# Fitting a nanobody to a Burkholderia MmcQ/YjbR protein

A glutamate projects from a helix of the target, a Burkholderia DNA-binding protein of the MmcQ/YjbR family, with small hydrophobic residues and an arginine nearby. The binder is a nanobody, numbered sequentially rather than by an antibody scheme. However plausible they seem, all structures and binding effects here are only predictions.

Target: MTSNPLSSPANDQPLGAAASRHADRYAPRIEAGGIVFHLRLAGGLRVEHIGIPFECRGRVFAIHRAPLLGVMQASRYDVADAATGWSIAGLRGDSVDEARAIALEALGRLSPAEWQRKFREMAKRS

Starting nanobody: QVQLAESGGGLVQAGGSLRLSCAASGRISRGYYMGWFRQAPGKERDFVAGITGQNGGTYYADSVKGRFTITRDNYKNTLYLQMDSLKPEDTAVYYCKGFRLNMRSGKRYVVWGQGTLVTVSS

Predicted structure:
Amino acid sequence: MTSNPLSSPANDQPLGAAASRHADRYAPRIEAGGIVFHLRLAGGLRVEHIGIPFECRGRVFAIHRAPLLGVMQASRYDVADAATGWSIAGLRGDSVDEARAIALEALGRLSPAEWQRKFREMAKRS
Amino acid sequence: QVQLAESGGGLVQAGGSLRLSCAASGRISRGYYMGWFRQAPGKERDFVAGITGQNGGTYYADSVKGRFTITRDNYKNTLYLQMDSLKPEDTAVYYCKGFRLNMRSGKRYVVWGQGTLVTVSS
């Protein structure tokens, strides 16, 4: 159930002026303790995917295993930005708990300016 | 380049305690995630505990919560794992891991220690 489209249209307008038209179609959602989001893959592919959510500075991330396209590492967990579907380079662990810990450390070190630039750039990679 | 060396493993009876140490041969900045992993015979390497350099946050596998404590001594450049209430299921080779990530380039710097054996007899 969408929560509240009418109460904040003026200030919450997504400002479709940016290239975010597809965000609503691909918005992530929490379901039964997991997160359903649309993982971006090489070649412009998008796939519905499931992960374990966590938050950092109010932004939701998903710990997931990349879909196998061939022989892959058996115990690797990647970290994706749930809103854009992009996995974040270098953020991965050999367990869910490790991936979360590594991600919180690395993301937590970003300055406000680095944070904004990182995720603005990721949003533009549609 | 950081190198890691574990010590403190040994044989202990169930219910006992051990303290593992991981000495680093280089400055560990607050940008390093540090952690302990273990590998039991015939099993894959599993996460045990981690500590972040930024805020000192600690993270534990469910199987060790309440029994193990990870700490870090910045003066000695050493990571510790206090293991209490040991069970035979804790028998494994324990490894220390250090990890740093350049968020701009995505380049990873991972280092593992050589491992120290912990045997818990019933």

That glutamate is target E105. Each mutant alters the nanobody and is compared with the parent sequence, the best design so far.

## 1. R108->E

CDR3's R108 hydrogen-bonds to the backbone of target G90 and R92, but sits near R92's like charge. What does reversing its charge do?

Predicted affinity falls. E108 forms a salt bridge with target R92, which apparently cannot replace the lost packing and backbone bonds.

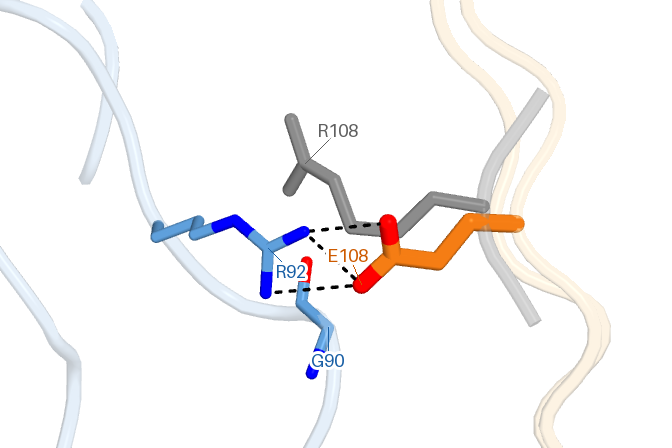
R108->E beside target G90 and R92, with the old side chain gray, the new one orange and target residues blue. These views use one predicted model apiece and draw its polar contacts as dashes; the description keeps to bonds found in a majority of the models.

## 2. L101->F

CDR3's L101 rests against target loop residues G90 and L91. How does an aromatic ring fare here?

The modelled interface deteriorates. F101 also reaches target A89 and A106, but binder M103 loses its backbone bond to target K118, suggesting that the bulk displaces neighbouring residues.

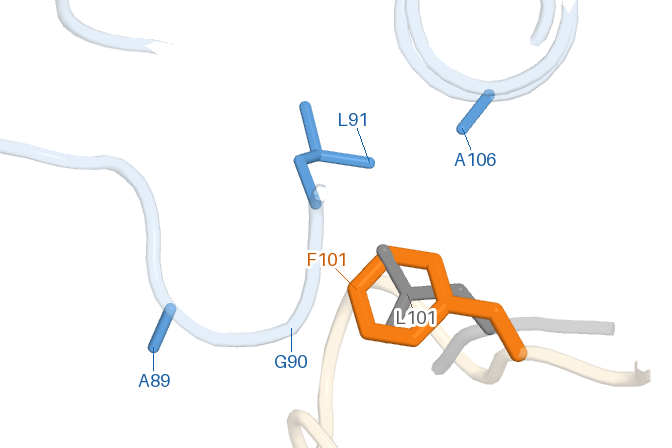
L101->F with target A89, G90, L91 and A106.

## 3. G31->L/R108->S

CDR1's G31 grazes target E105 and R109, while R108 holds the target loop. What if one grows and the other shrinks?

The pair is predicted to be neutral. L31 finds no lasting partner and S108 only brushes the loop, but a new backbone bond between binder G106 and target G90 may compensate.

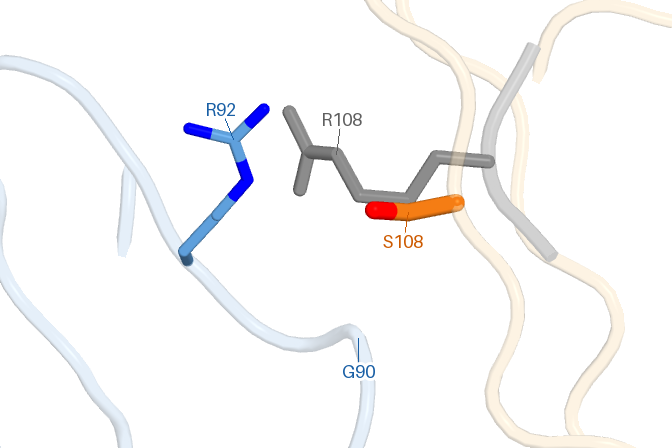
R108->S near target G90 and R92.

## 4. G53->L/Q54->T

Both CDR2 residues bond to target E105 through their backbones, and Q54 leans on target R109. What do branched side chains bring?

Predicted affinity rises, and this mutant becomes the parent sequence. L53 hardly meets the target, but T54 keeps its backbone bond and adds hydrogen bonds to target E105 and R109. A short hydroxyl side chain plausibly suits this charged pair, though neither mutation is tested alone.

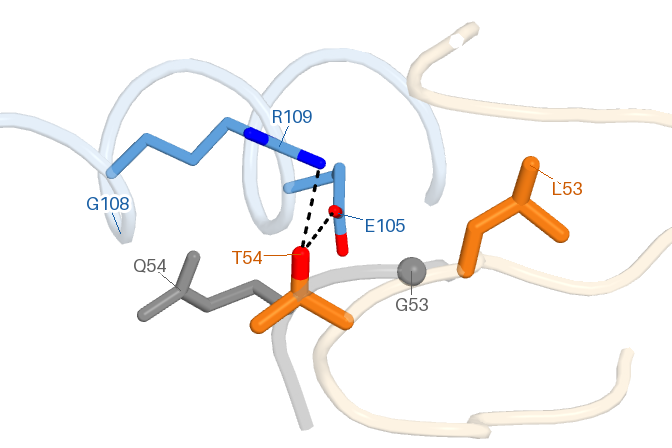
G53->L/Q54->T with target E105, G108 and R109.

## 5. L101->V

L101 still lies against target G90 and L91. What follows from shortening it?

The modelled interface improves, so valine is carried forward. V101 touches target G90, while binder M103 now packs against target L91. Given the phenylalanine result, this spot seems to have limited room.

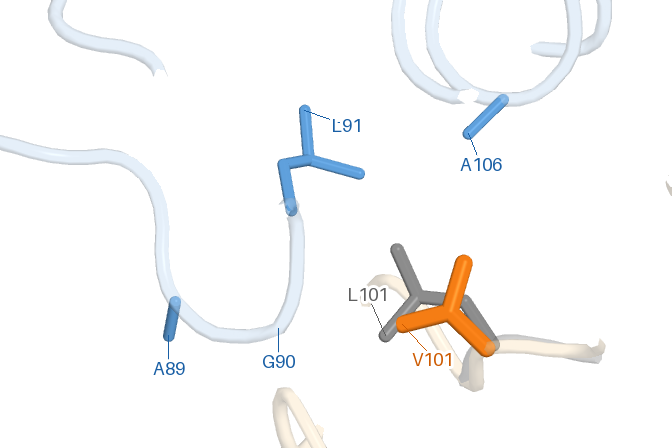
L101->V with target A89, G90, L91 and A106.

## 6. Y33->E

CDR1's Y33 hydrogen-bonds to target E98 and covers A101 and I102 on the same helix. How does a carboxylate compare?

Predicted affinity decreases sharply, and the model no longer places the nanobody with confidence. Glutamate probably strips cover from a hydrophobic patch while bringing negative charge near target E98 and E105.

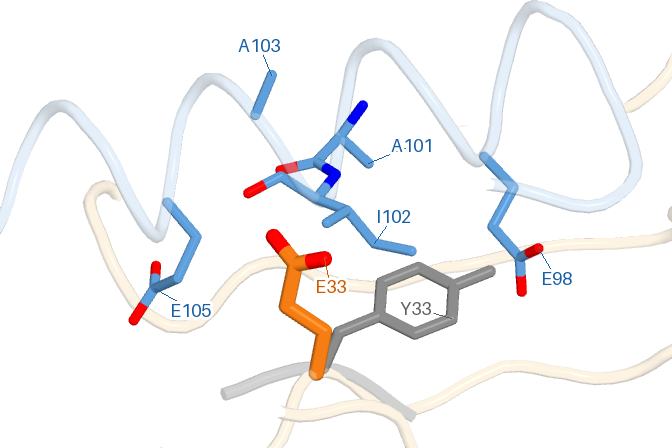
Y33->E, laid onto the parent's pose, with target E98, A101, I102, A103 and E105.

## 7. Y32->N/V101->T

CDR1's Y32 lies against target E105 and R109, and V101 against target G90. What happens when both become small and polar?

The pair is predicted to be strongly deleterious. N32 hydrogen-bonds to target E105 and T101 to the target's G90 backbone, yet binder T54 and M103 lose backbone bonds. Burying polar groups may cost more than it returns, though either mutation could be responsible.

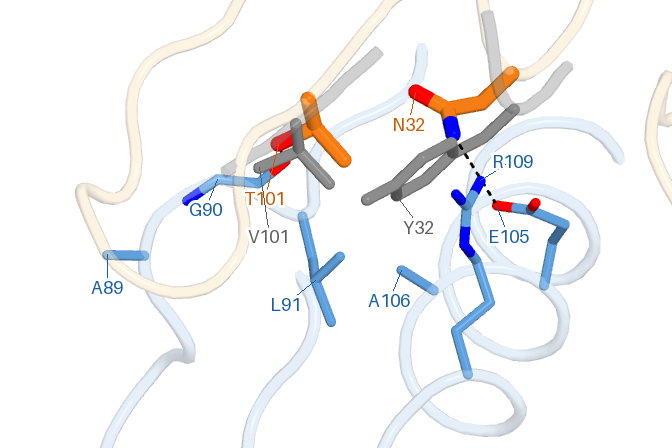
Y32->N/V101->T with target A89, G90, L91, E105, A106 and R109.

## 8. Y32->T/R108->S

Y32 contacts target E105 and R109, and R108 lies along target G90 and R92. How much do these large side chains matter?

Predicted affinity holds steady, and the parent sequence stays. T32 still touches target E105 and S108 target G90. The backbone bond from binder G106 to target G90 reappears, perhaps offsetting the lost packing.

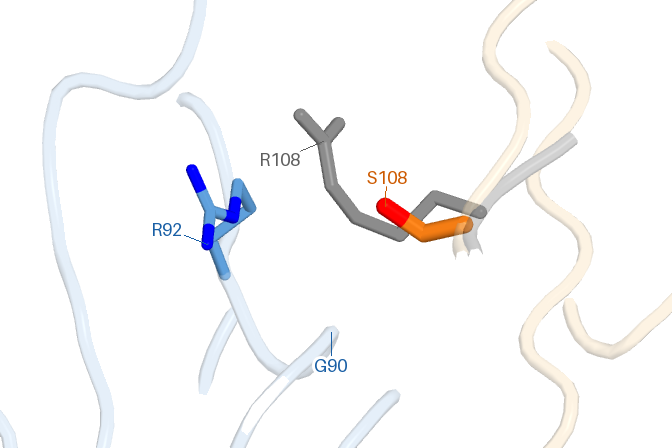
R108->S beside target G90 and R92.

## 9. R104->P/R108->D

CDR3's R104 has no stable partner, while R108 packs against target G90 and R92. What comes of replacing both positive charges?

The modelled interface deteriorates badly. P104 makes no lasting contact, D108 skims the target loop, and binder M103 loses its bond to target K118. Proline may distort CDR3, and aspartate may share glutamate's drawback at 108.

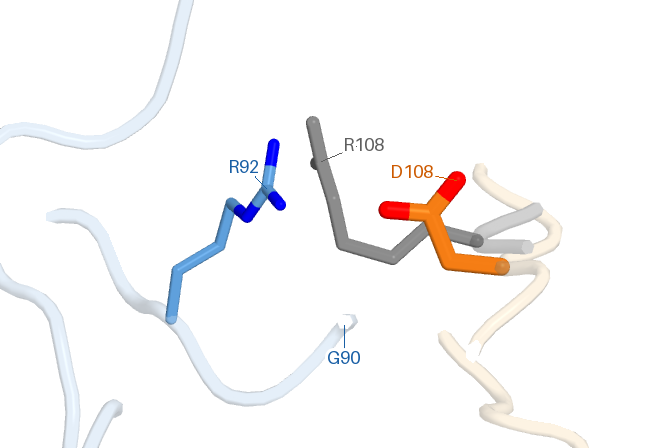
R108->D near target G90 and R92.

## 10. Y32->D/Y33->H

Y32 meets target E105 and R109, while Y33 spans target E98, A101 and I102. What do an acid and a smaller ring offer?

Predicted affinity decreases. D32 forms a salt bridge with target R109 but sits near the negative E105. H33 bonds to the backbone of target A101 and I102 but gives up E98. Either the repulsion or that loss could explain the result.

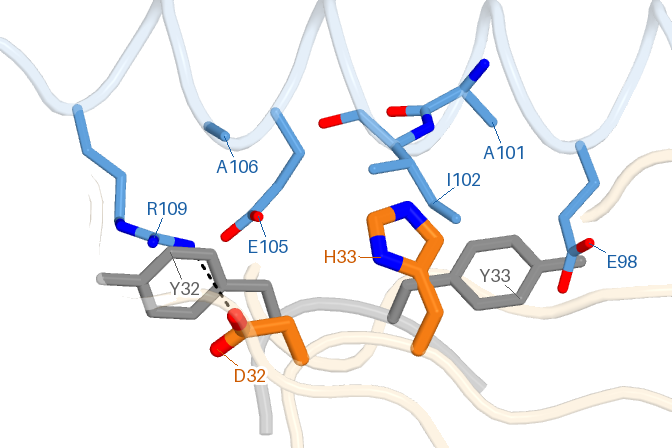
Y32->D/Y33->H with target E98, A101, I102, E105, A106 and R109.

## 11. L53->K/K97->R

L53 grazes target E105, and K97, at the base of CDR3, forms salt bridges with target D94 and E98. How do these acids receive a different set of basic residues?

Predicted affinity falls steeply. K53 bonds to target E105 only through its backbone, R97 keeps E98 but loses D94, and binder Y32 loses its packing. Arginine may fit less well than lysine, though its effect is not isolated.

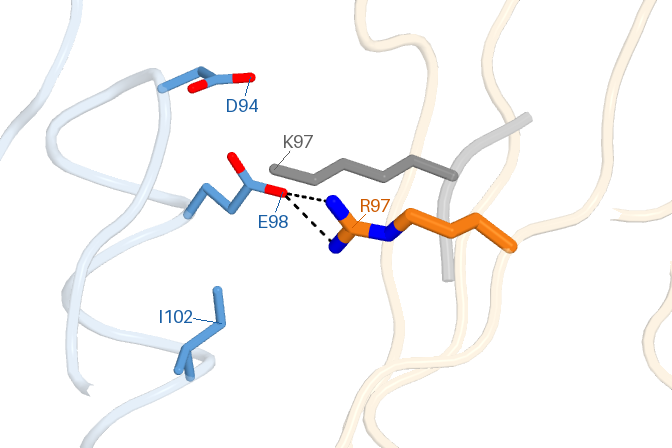
K97->R with target D94, E98 and I102.

## 12. L53->N/F99->L

L53 has little contact with target E105, and CDR3's F99 sits on target I102. What do asparagine and leucine make of these places?

The pair is predicted to be beneficial and enters the parent sequence. N53 makes a backbone bond to target E105, and L99 keeps I102. Binder Y33 and T54 now pack against target E105, and binder G31 bonds to R109 as Y32 withdraws. The nanobody may seat better on the helix, through either mutation or both.

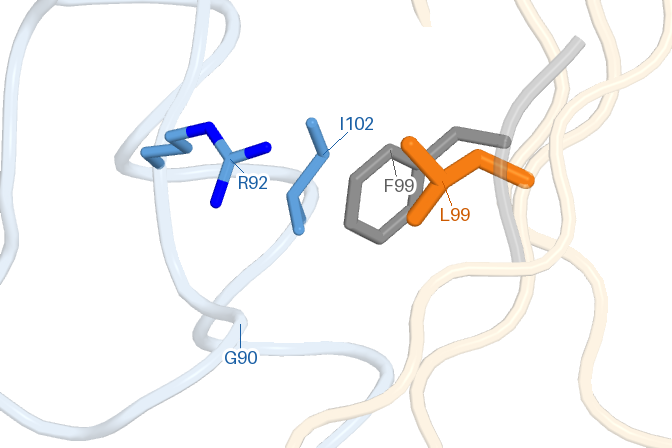
F99->L with target G90, R92 and I102.

## 13. G31->R/R100->G

G31's backbone bonds to target R109, whose charge lies near CDR3's R100. What if the binder's arginine moves from 100 to 31?

Predicted affinity falls. G100 has no steady contact, while R31 keeps the backbone bond and presses against target R109. The repulsion seems merely relocated, and glycine may loosen CDR3.

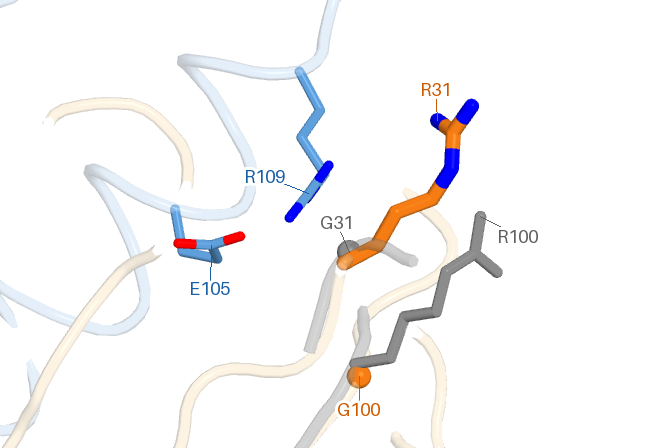
G31->R/R100->G with target E105 and R109.

## 14. R30->D/R108->S

CDR1's R30 has no regular contact, while R108 again bonds to the backbone of target G90 and R92. What does a more negative nanobody do?

This mutant is predicted to be deleterious. D30 stays unengaged, S108 grazes target G90, and binder M103 loses target L107. Serine appeared in neutral pairs earlier, so D30 or the changed parent may matter, but the contacts do not settle it.

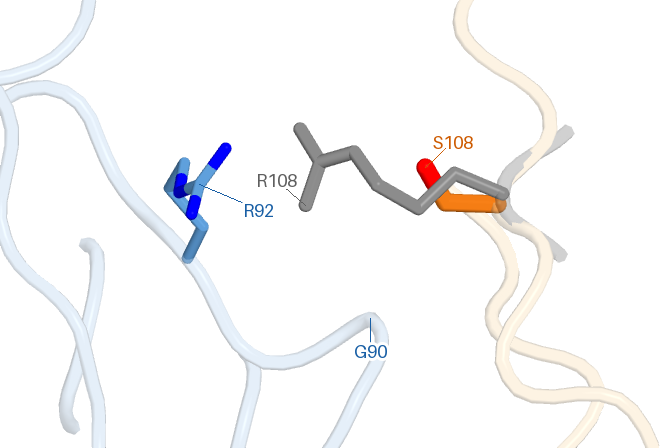
R108->S with target G90 and R92.

## 15. Y32->T

Y32 now only brushes target E105. What does threonine alone change?

Predicted affinity is essentially unchanged, so tyrosine stays. T32 is equally peripheral, and losing the bond from binder G31 to target R109 seems to cost little.

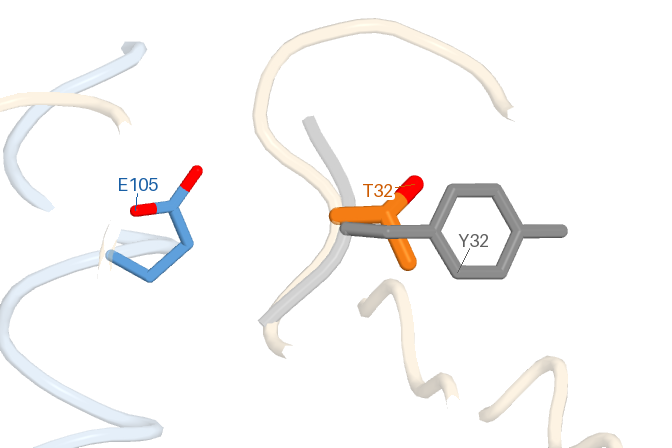
Y32->T beside target E105.

## What this target wants

The best design carries G53->N/Q54->T/F99->L/L101->V, and its predicted affinity is far above the starting nanobody's.

Final nanobody: QVQLAESGGGLVQAGGSLRLSCAASGRISRGYYMGWFRQAPGKERDFVAGITNTNGGTYYADSVKGRFTITRDNYKNTLYLQMDSLKPEDTAVYYCKGLRVNMRSGKRYVVWGQGTLVTVSS

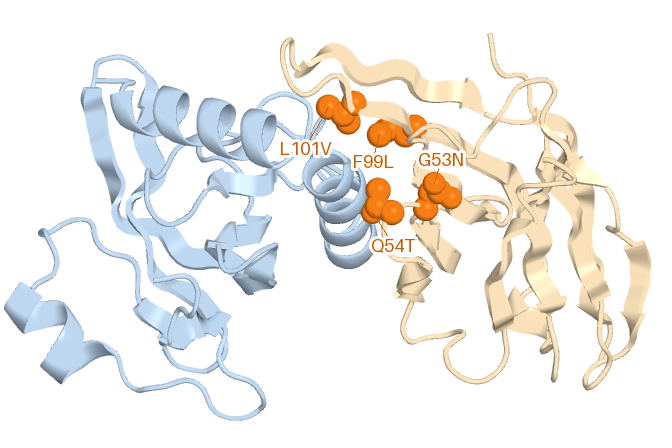
The final complex, target pale blue and binder pale orange, with side chains that differ from the start as orange spheres.

The predictions favor a binder that covers the target helix from D97 to R109. Tyrosine at binder position 33 covers target A101 and I102, leucine at 99 also meets I102, and framework F37 and F47 rest on target E98, which pairs with binder K97. Target E105 suits backbone hydrogen bonds from short polar residues at 53 and 54, plus threonine's hydroxyl.

At the target loop, the models prefer a small hydrophobic residue at 101, with binder M103 spanning target L91, A106, L107 and L110. Arginine at 108 bonds to the loop's backbone, although serine is sometimes tolerated.

The predictions argue against bulk at 101 and acids at 33 or 108, and, less certainly, against proline at 104 or arginine at 97. A new salt bridge or hydrogen bond is no sure gain when it displaces existing packing and backbone bonds.